Biochemist: Which surface of the target, a DUF2493 domain-containing protein from Clostridiales Family XVII. Incertae Sedis, does this 63-residue minibinder cover?

Target: MWRIIICGSRHWTDPAPIARVIQALPPDTVVITGGAPGADALAHRLALQRGLRTGVFPAAWATEGRRAGPLRNQRMLEAGADAVYAFRCPGASPGTDHMVRIARAAHVPVRVITPDLPEPQGDTPLTAR

Starting binder: QIVMYEYPLTIEAFEEKFRNDPDFRAFIRNPYQGPPIINLSDEEVLALIRKDMLLVADYLRSQ

Backbone model:
Amino acid sequence: MWRIIICGSRHWTDPAPIARVIQALPPDTVVITGGAPGADALAHRLALQRGLRTGVFPAAWATEGRRAGPLRNQRMLEAGADAVYAFRCPGASPGTDHMVRIARAAHVPVRVITPDLPEPQGDTPLTAR
Amino acid sequence: QIVMYEYPLTIEAFEEKFRNDPDFRAFIRNPYQGPPIINLSDEEVLALIRKDMLLVADYLRSQ
Repeated sequence: MWRIIICGSRHWTDPAPIARVIQALPPDTVVITGGAPGADALAHRLALQRGLRTGVFPAAWATEGRRAGPLRNQRMLEAGADAVYAFRCPGASPGTDHMVRIARAAHVPVRVITPDLPEPQGDTPLTAR
Repeated sequence: QIVMYEYPLTIEAFEEKFRNDPDFRAFIRNPYQGPPIINLSDEEVLALIRKDMLLVADYLRSQ
């Protein structure tokens, strides 16, 4: 059974690159996310639509404050992962960059993927994850 | 630490569970309580979730 972490930008909107990764996974894979908007949410939904198992590590904002995101990322890795896929938009993305750094330091394979398509038209994007 | 909630796959079922299950609702709202902190109503959270669900549905229909 494979355990795969998917992380990425809160501003990621394109399901296609995430779906390509998810469709290539072994059928007994567990897809692990942090539950954030954007890449996490799309990955979670796409994994469920494929019938894969999923798991979510929520950040403990009330008790850990600004450290909650990085501490949650560390807990995700410590639970075990066979690979990390990071869907990263251009610009600042400190949560995604933190996950990539700690995964590489732990010798977990990391794939960083950037957008294929232009951002949808609409309101100004929120701050990156 | 790991949370395994039953996630309804349709928009209608998701919204029903969100409105009627306080533990599920708190779980879904959690990411919006971190930086940047945004005070969203239940309906504003549902609108964002609906947008994400429609993005996935539109993608799958185009396949």

Structural biologist: It lies across a helical face, a strand and the neighboring loops. The structures and outcomes here all come from computational prediction, and no assay stands behind any of them.

Biochemist: The binder's M53, in helix 3, rests against target R45. What does M to E at position 53 do?

Structural biologist: Predicted affinity falls sharply, and the variant has no reliable placement on the target. Glutamate beside arginine suggests a salt bridge, but methionine probably covers the arginine's hydrocarbon stem, a job that suits a carboxylate poorly.

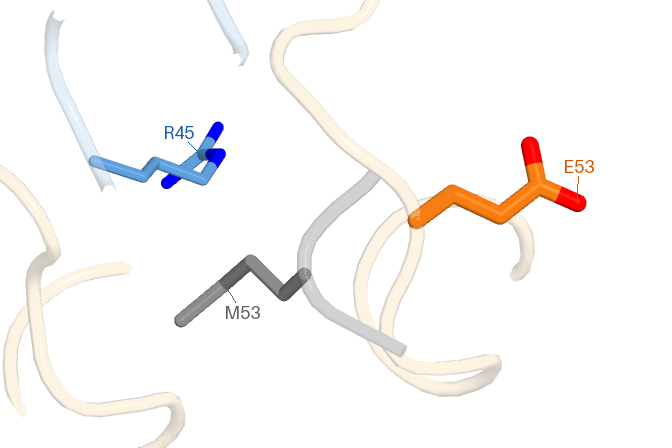
M to E at position 53, overlaid on the earlier pose near target R45, with the old side chain gray, the new one orange and target residues blue. Dashes in these pictures mark polar contacts in a single prediction; some don't hold up in repeat predictions, and the text doesn't count them.

Biochemist: In the binder's opening loop, I2 touches target G55 and F57. What about I to P at position 2?

Structural biologist: The modelled interaction is essentially unchanged, so the starting sequence stays. Proline keeps only F57, and binder V3 loses target P58. Meanwhile, binder L55 and V56 reach target L42, and the backbone of binder L9 hydrogen-bonds to target R45. The gains and losses may cancel.

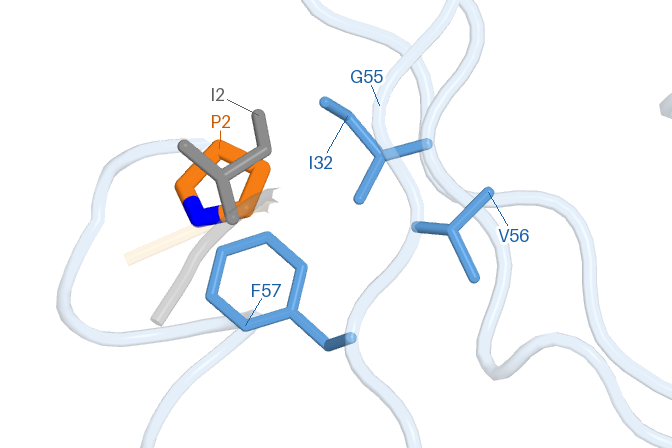
I to P at position 2, with target G55, V56 and F57.

Biochemist: Binder P31, in helix 2, sits against the target loop of G35, A36 and P37. How does P to Y at position 31 fare?

Structural biologist: It is computed to be highly unfavorable. Tyrosine retains only A36, and binder I2 loses target G55, although binder V56 gains target L42. The ring is probably too bulky for a spot so near the target's backbone.

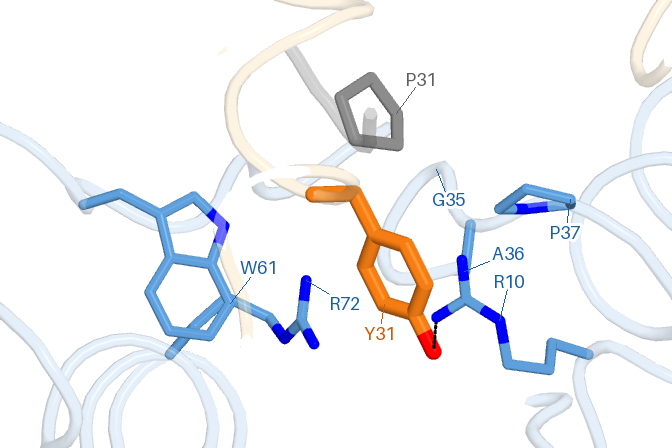
P to Y at position 31, with target G35, A36 and P37.

Biochemist: Take Y to E at position 7, L to I at position 9, F to T at position 27 and L to A at position 60 together. Binder Y7 touches target H44 and L48, L9 also meets L48, F27 covers target V56 and P58, and L60 meets target Q49.

Structural biologist: The predicted effect is strongly negative, with no dependable pose. Losing two aromatic rings and shortening a leucine plausibly removes too much packing surface, but no single mutation can be blamed.

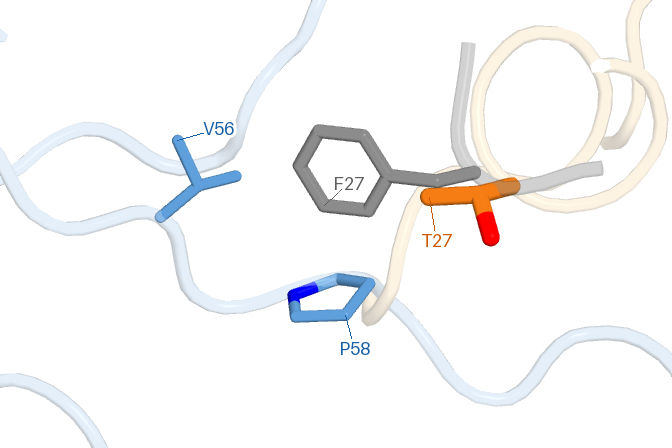
F to T at position 27, overlaid on the earlier pose near target V56 and P58.

Biochemist: Y59, in binder helix 3, lies on target P15, A16 and A19. What follows from Y to N at position 59?

Structural biologist: The modelled interaction gets much weaker, and the binder's position becomes uncertain. Those small helical residues form a nonpolar patch that a broad ring likely covers far better than a short amide.

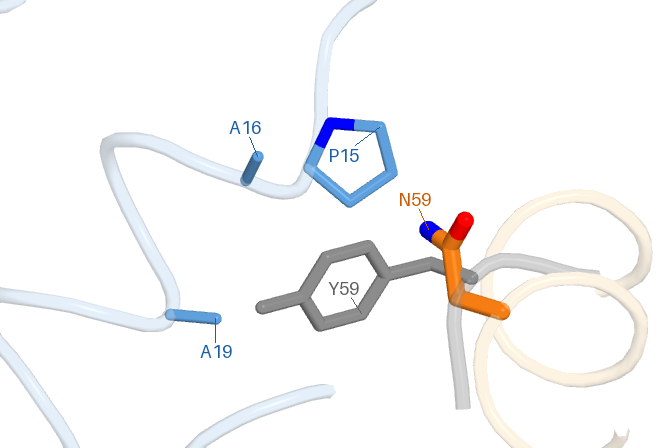
Y to N at position 59, overlaid on the earlier pose near target P15, A16 and A19.

Biochemist: And L to K at position 9, where the binder's loop leucine contacts target L48?

Structural biologist: Predicted affinity falls. Lysine only grazes target L48 and Q49, and the lost leucine pairing seems to outweigh a new hydrogen bond from the backbone of binder P31 to target R10.

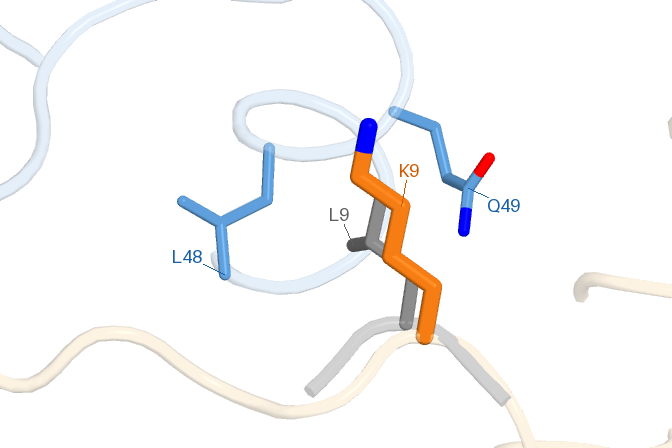
L to K at position 9, with target L48 and Q49.

Biochemist: Another variant combines L to H at position 9, P to W at position 35, L to I at position 55 and Y to I at position 59. The old residues touch, respectively, target L48, W61, T13 and the patch around P15.

Structural biologist: That set is computed to be very unfavorable, and no trustworthy complex emerges. Several separate packing sites change shape at once, so the cause can't be assigned.

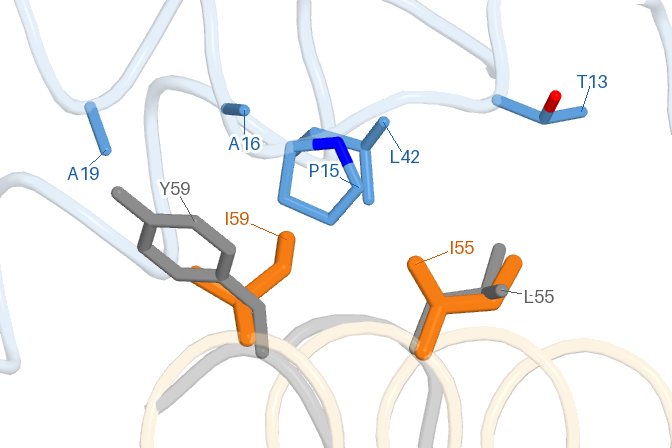
Y to I at position 59 and L to I at position 55, overlaid on the earlier pose near target T13, P15, A16 and A19.

Biochemist: What about Y to S at position 7 alone, replacing the binder ring that leans on target H44 and L48?

Structural biologist: Predicted affinity falls steeply, leaving no well-defined arrangement. Serine keeps a hydroxyl but presumably can't span those two helical side chains, which points to the ring as the useful part.

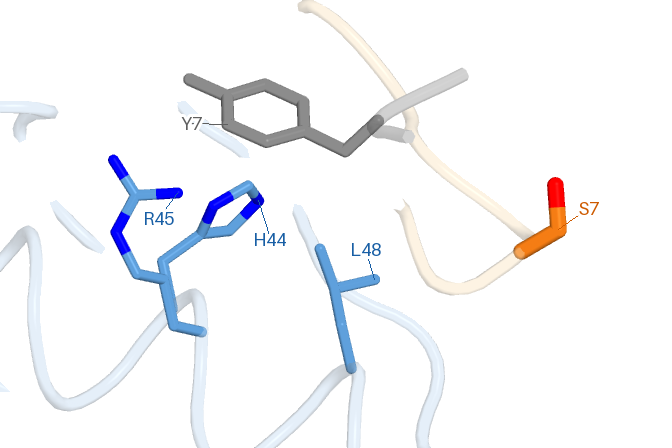
Y to S at position 7, overlaid on the earlier pose near target H44, R45 and L48.

Biochemist: Binder P35, in the loop after helix 2, lies against target W61. How does P to Q at position 35 do?

Structural biologist: The predicted effect is large and negative, and the binder can't be placed with confidence. A long polar side chain may be a poor substitute for a compact ring beside tryptophan.

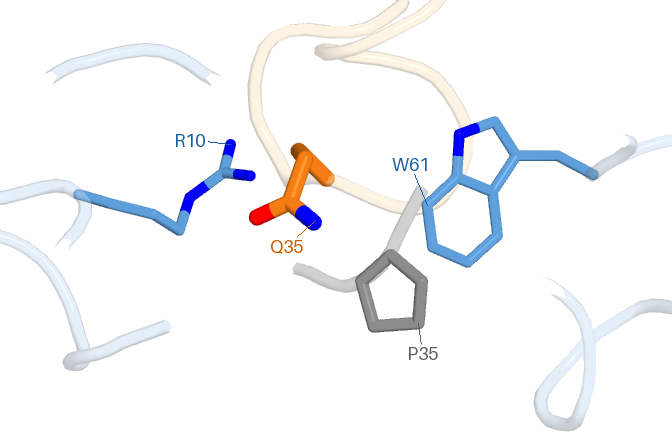
P to Q at position 35, overlaid on the earlier pose near target R10 and W61.

Biochemist: The binder's V56, in helix 3, meets target R45 and L46. What happens with V to L at position 56?

Structural biologist: The modelled interaction gets far weaker, with no pose reliable enough to read contacts from. Both residues are hydrophobic, so I suspect leucine's extra length doesn't fit. The starting sequence remains the best design so far.

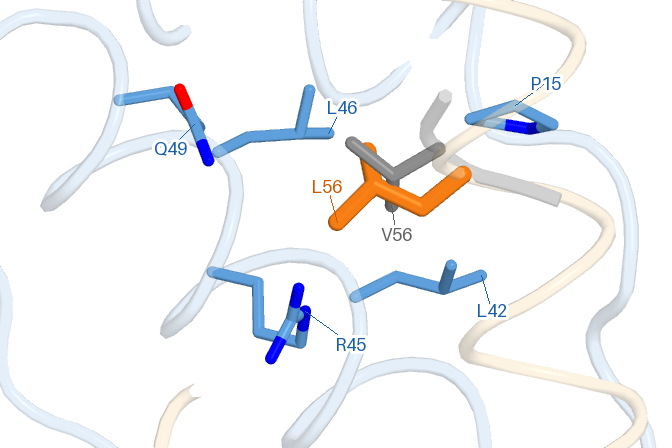
V to L at position 56, with target L42, R45 and L46.

Biochemist: Back to the binder proline on target G35, A36 and P37. What does P to G at position 31 do?

Structural biologist: Predicted affinity rises, making this the best design so far. Glycine merely brushes that loop, but hydrogen bonds appear elsewhere: from the backbones of binder Y32 and Q33 to target R10 and W61, respectively, and from binder D52 to the backbone of target G38. Binder N30 loses its bond to target A59, and binder V3 leaves target P58. Removing the ring may let the neighbors settle into better positions.

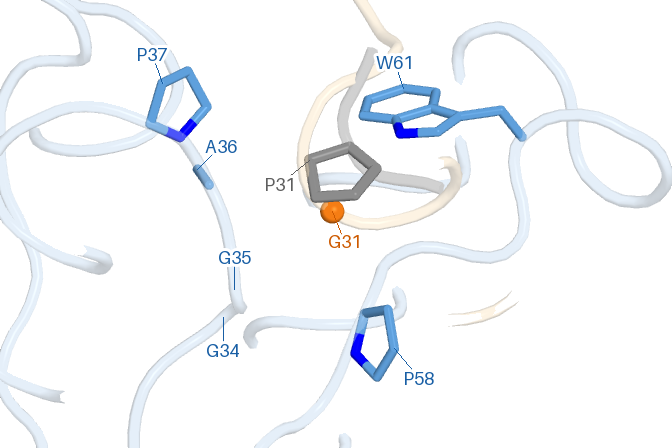
P to G at position 31, with target G34, G35, A36 and P37.

Biochemist: On that background come I to P at position 2, E to Q at position 6, G to A at position 31 and I to E at position 37. Binder I2 now touches target F57, G31 skims the target loop, and loop residues E6 and I37 have no lasting contacts.

Structural biologist: The combination is computed to be favorable, and all four mutations carry forward. Binder P2 keeps F57, A31 rests on target G35, and Q6 and E37 still lack steady partners. Binder N30 loses its backbone bond to target W61. Alanine's methyl may fill a small gap, though its contribution isn't isolated.

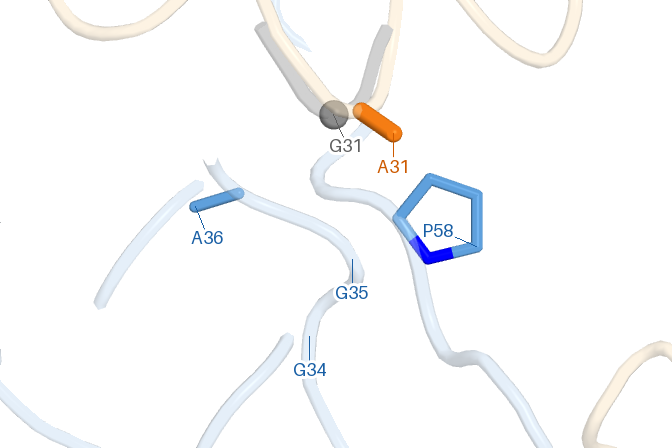
G to A at position 31, with target G34, G35, A36 and P58.

Biochemist: Now consider V to K at position 3, Y to R at position 7, A to V at position 31 and M to V at position 53. Binder V3 shares a backbone hydrogen bond with target V56, and the others touch target H44, G35 and R45, respectively.

Structural biologist: Predicted affinity falls a long way, and the docking becomes uncertain. Positions 7, 31 and 53 are each sensitive to single mutations, so lost packing and crowding could both contribute.

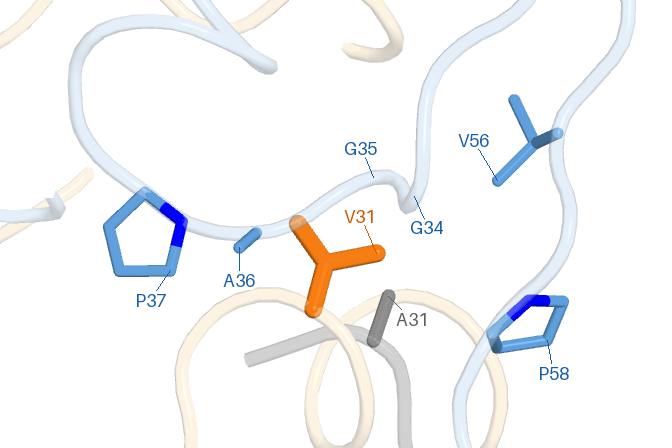
A to V at position 31, overlaid on the earlier pose near target G34, G35, A36 and P37.

Biochemist: Binder P35 still contacts target W61. What about P to G at position 35?

Structural biologist: The modelled interaction gets stronger, and this becomes the best design so far. Glycine hardly reaches W61, but binder P36 now lies against it, and binder N30 regains its backbone bond to it. Glycine may allow a loop shape that glutamine doesn't, although those two variants have different backgrounds.

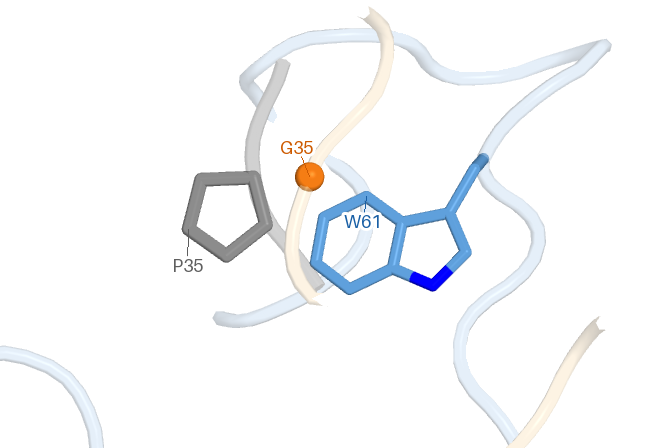
P to G at position 35, with target W61.

Biochemist: Then take L to K at position 9, I to P at position 11, Q to N at position 33 and G to P at position 35. Binder L9 lightly touches target R45, L48 and Q49, and I11, in helix 1, has no steady contact. Binder Q33, in helix 2, leans on target W61, which binder G35 grazes.

Structural biologist: The predicted effect is negative. Binder K9 and P11 make no stable contact, and the backbone of N33 bonds to target R10. Binder P35 takes W61 back from P36, while binder Y32 loses target A36. Reversing the glycine mutation may explain part of the decline.

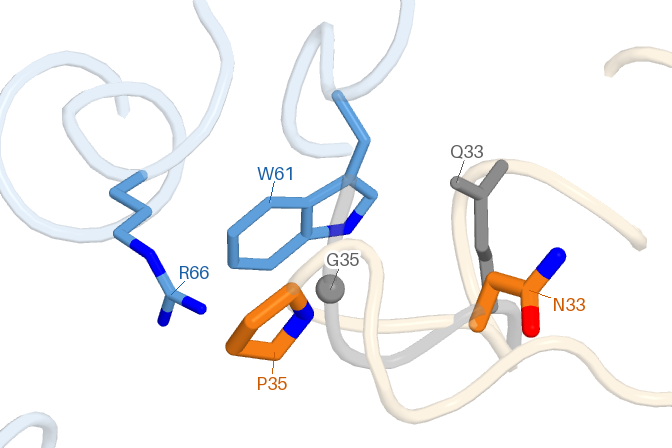
Q to N at position 33 and G to P at position 35, with target W61 and R66.

Biochemist: What of G to I at position 35, P to W at position 36, K to S at position 51 and L to Y at position 60? Binder G35 skims target W61, and P36 sits against target W61, G65 and R66. In binder helix 3, K51 brushes target T13 and L60 meets target Q49.

Structural biologist: Together they are computed to be strongly unfavorable, with no convincing placement. Two bulky residues could disrupt the loop beside W61, but the helix mutations may matter too.

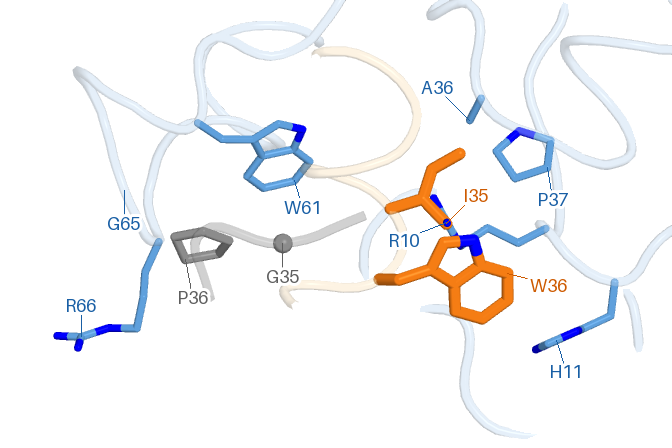
P to W at position 36 and G to I at position 35, overlaid on the earlier pose near target W61, G65 and R66.

Biochemist: How about L to Q at position 9, N to Y at position 30, D to L at position 52 and L to Q at position 55? Binder L9 grazes the target helix around L48, and N30 hydrogen-bonds to target A59 and W61. Binder D52 bonds to target G38 and touches A41 and L42, while binder L55 contacts target T13 and L42.

Structural biologist: The modelled interaction gets much weaker, and the pose is unresolved. Leucine can't make aspartate's side-chain hydrogen bond, and glutamine puts a polar group at a packing site. Either might contribute, as might the other mutations.

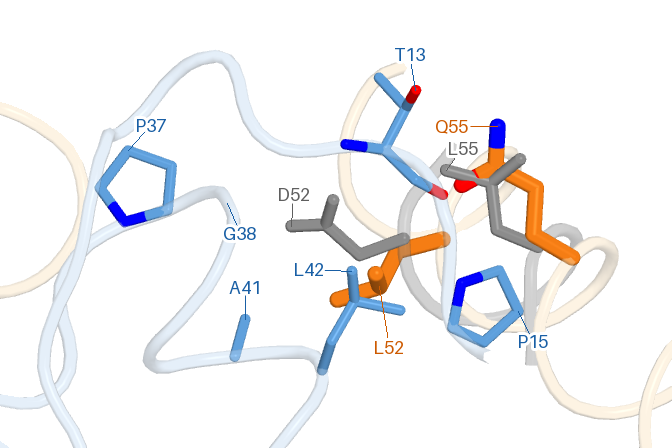
D to L at position 52 and L to Q at position 55, with target T13, G38, A41 and L42.

Biochemist: Which design comes out best overall?

Structural biologist: The one that differs from the start by I to P at position 2, E to Q at position 6, P to A at position 31, P to G at position 35 and I to E at position 37. Its predicted affinity is far higher than the starting binder's, and its interface is modelled with confidence.

Final binder: QPVMYQYPLTIEAFEEKFRNDPDFRAFIRNAYQGGPEINLSDEEVLALIRKDMLLVADYLRSQ

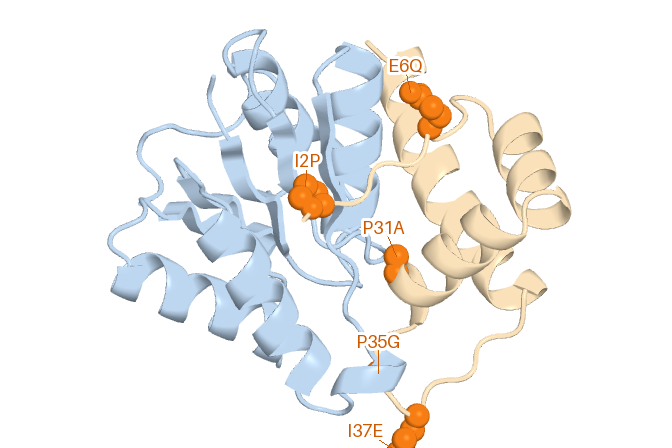
The whole final complex, with the target pale blue, the binder pale orange and side chains that differ from the start as orange spheres.

Biochemist: So what does this target want from a binder?

Structural biologist: On the target's helices, the predictions favor well-fitted nonpolar packing: binder Y7 on H44, M53 on R45, a compact V56 among L42, R45 and L46, and Y59 across P15, A16 and A19. Beside the target's loops, they favor small residues, with alanine or glycine at binder position 31 and glycine at 35, next to the P36 that covers target W61.

The modelled interface also includes binder F27 on target V56 and P58, and hydrogen bonds from binder V3, N30, Y32 and D52 to target V56, A59, R10 and G38, respectively, though no variant changes any of these alone.

As for what to avoid, the predictions disfavor short polar replacements for the binder's tyrosines at 7 and 59, lysine at 9, a bulky ring at 31, glutamine at 35, glutamate at 53 and even the modestly larger leucine at 56.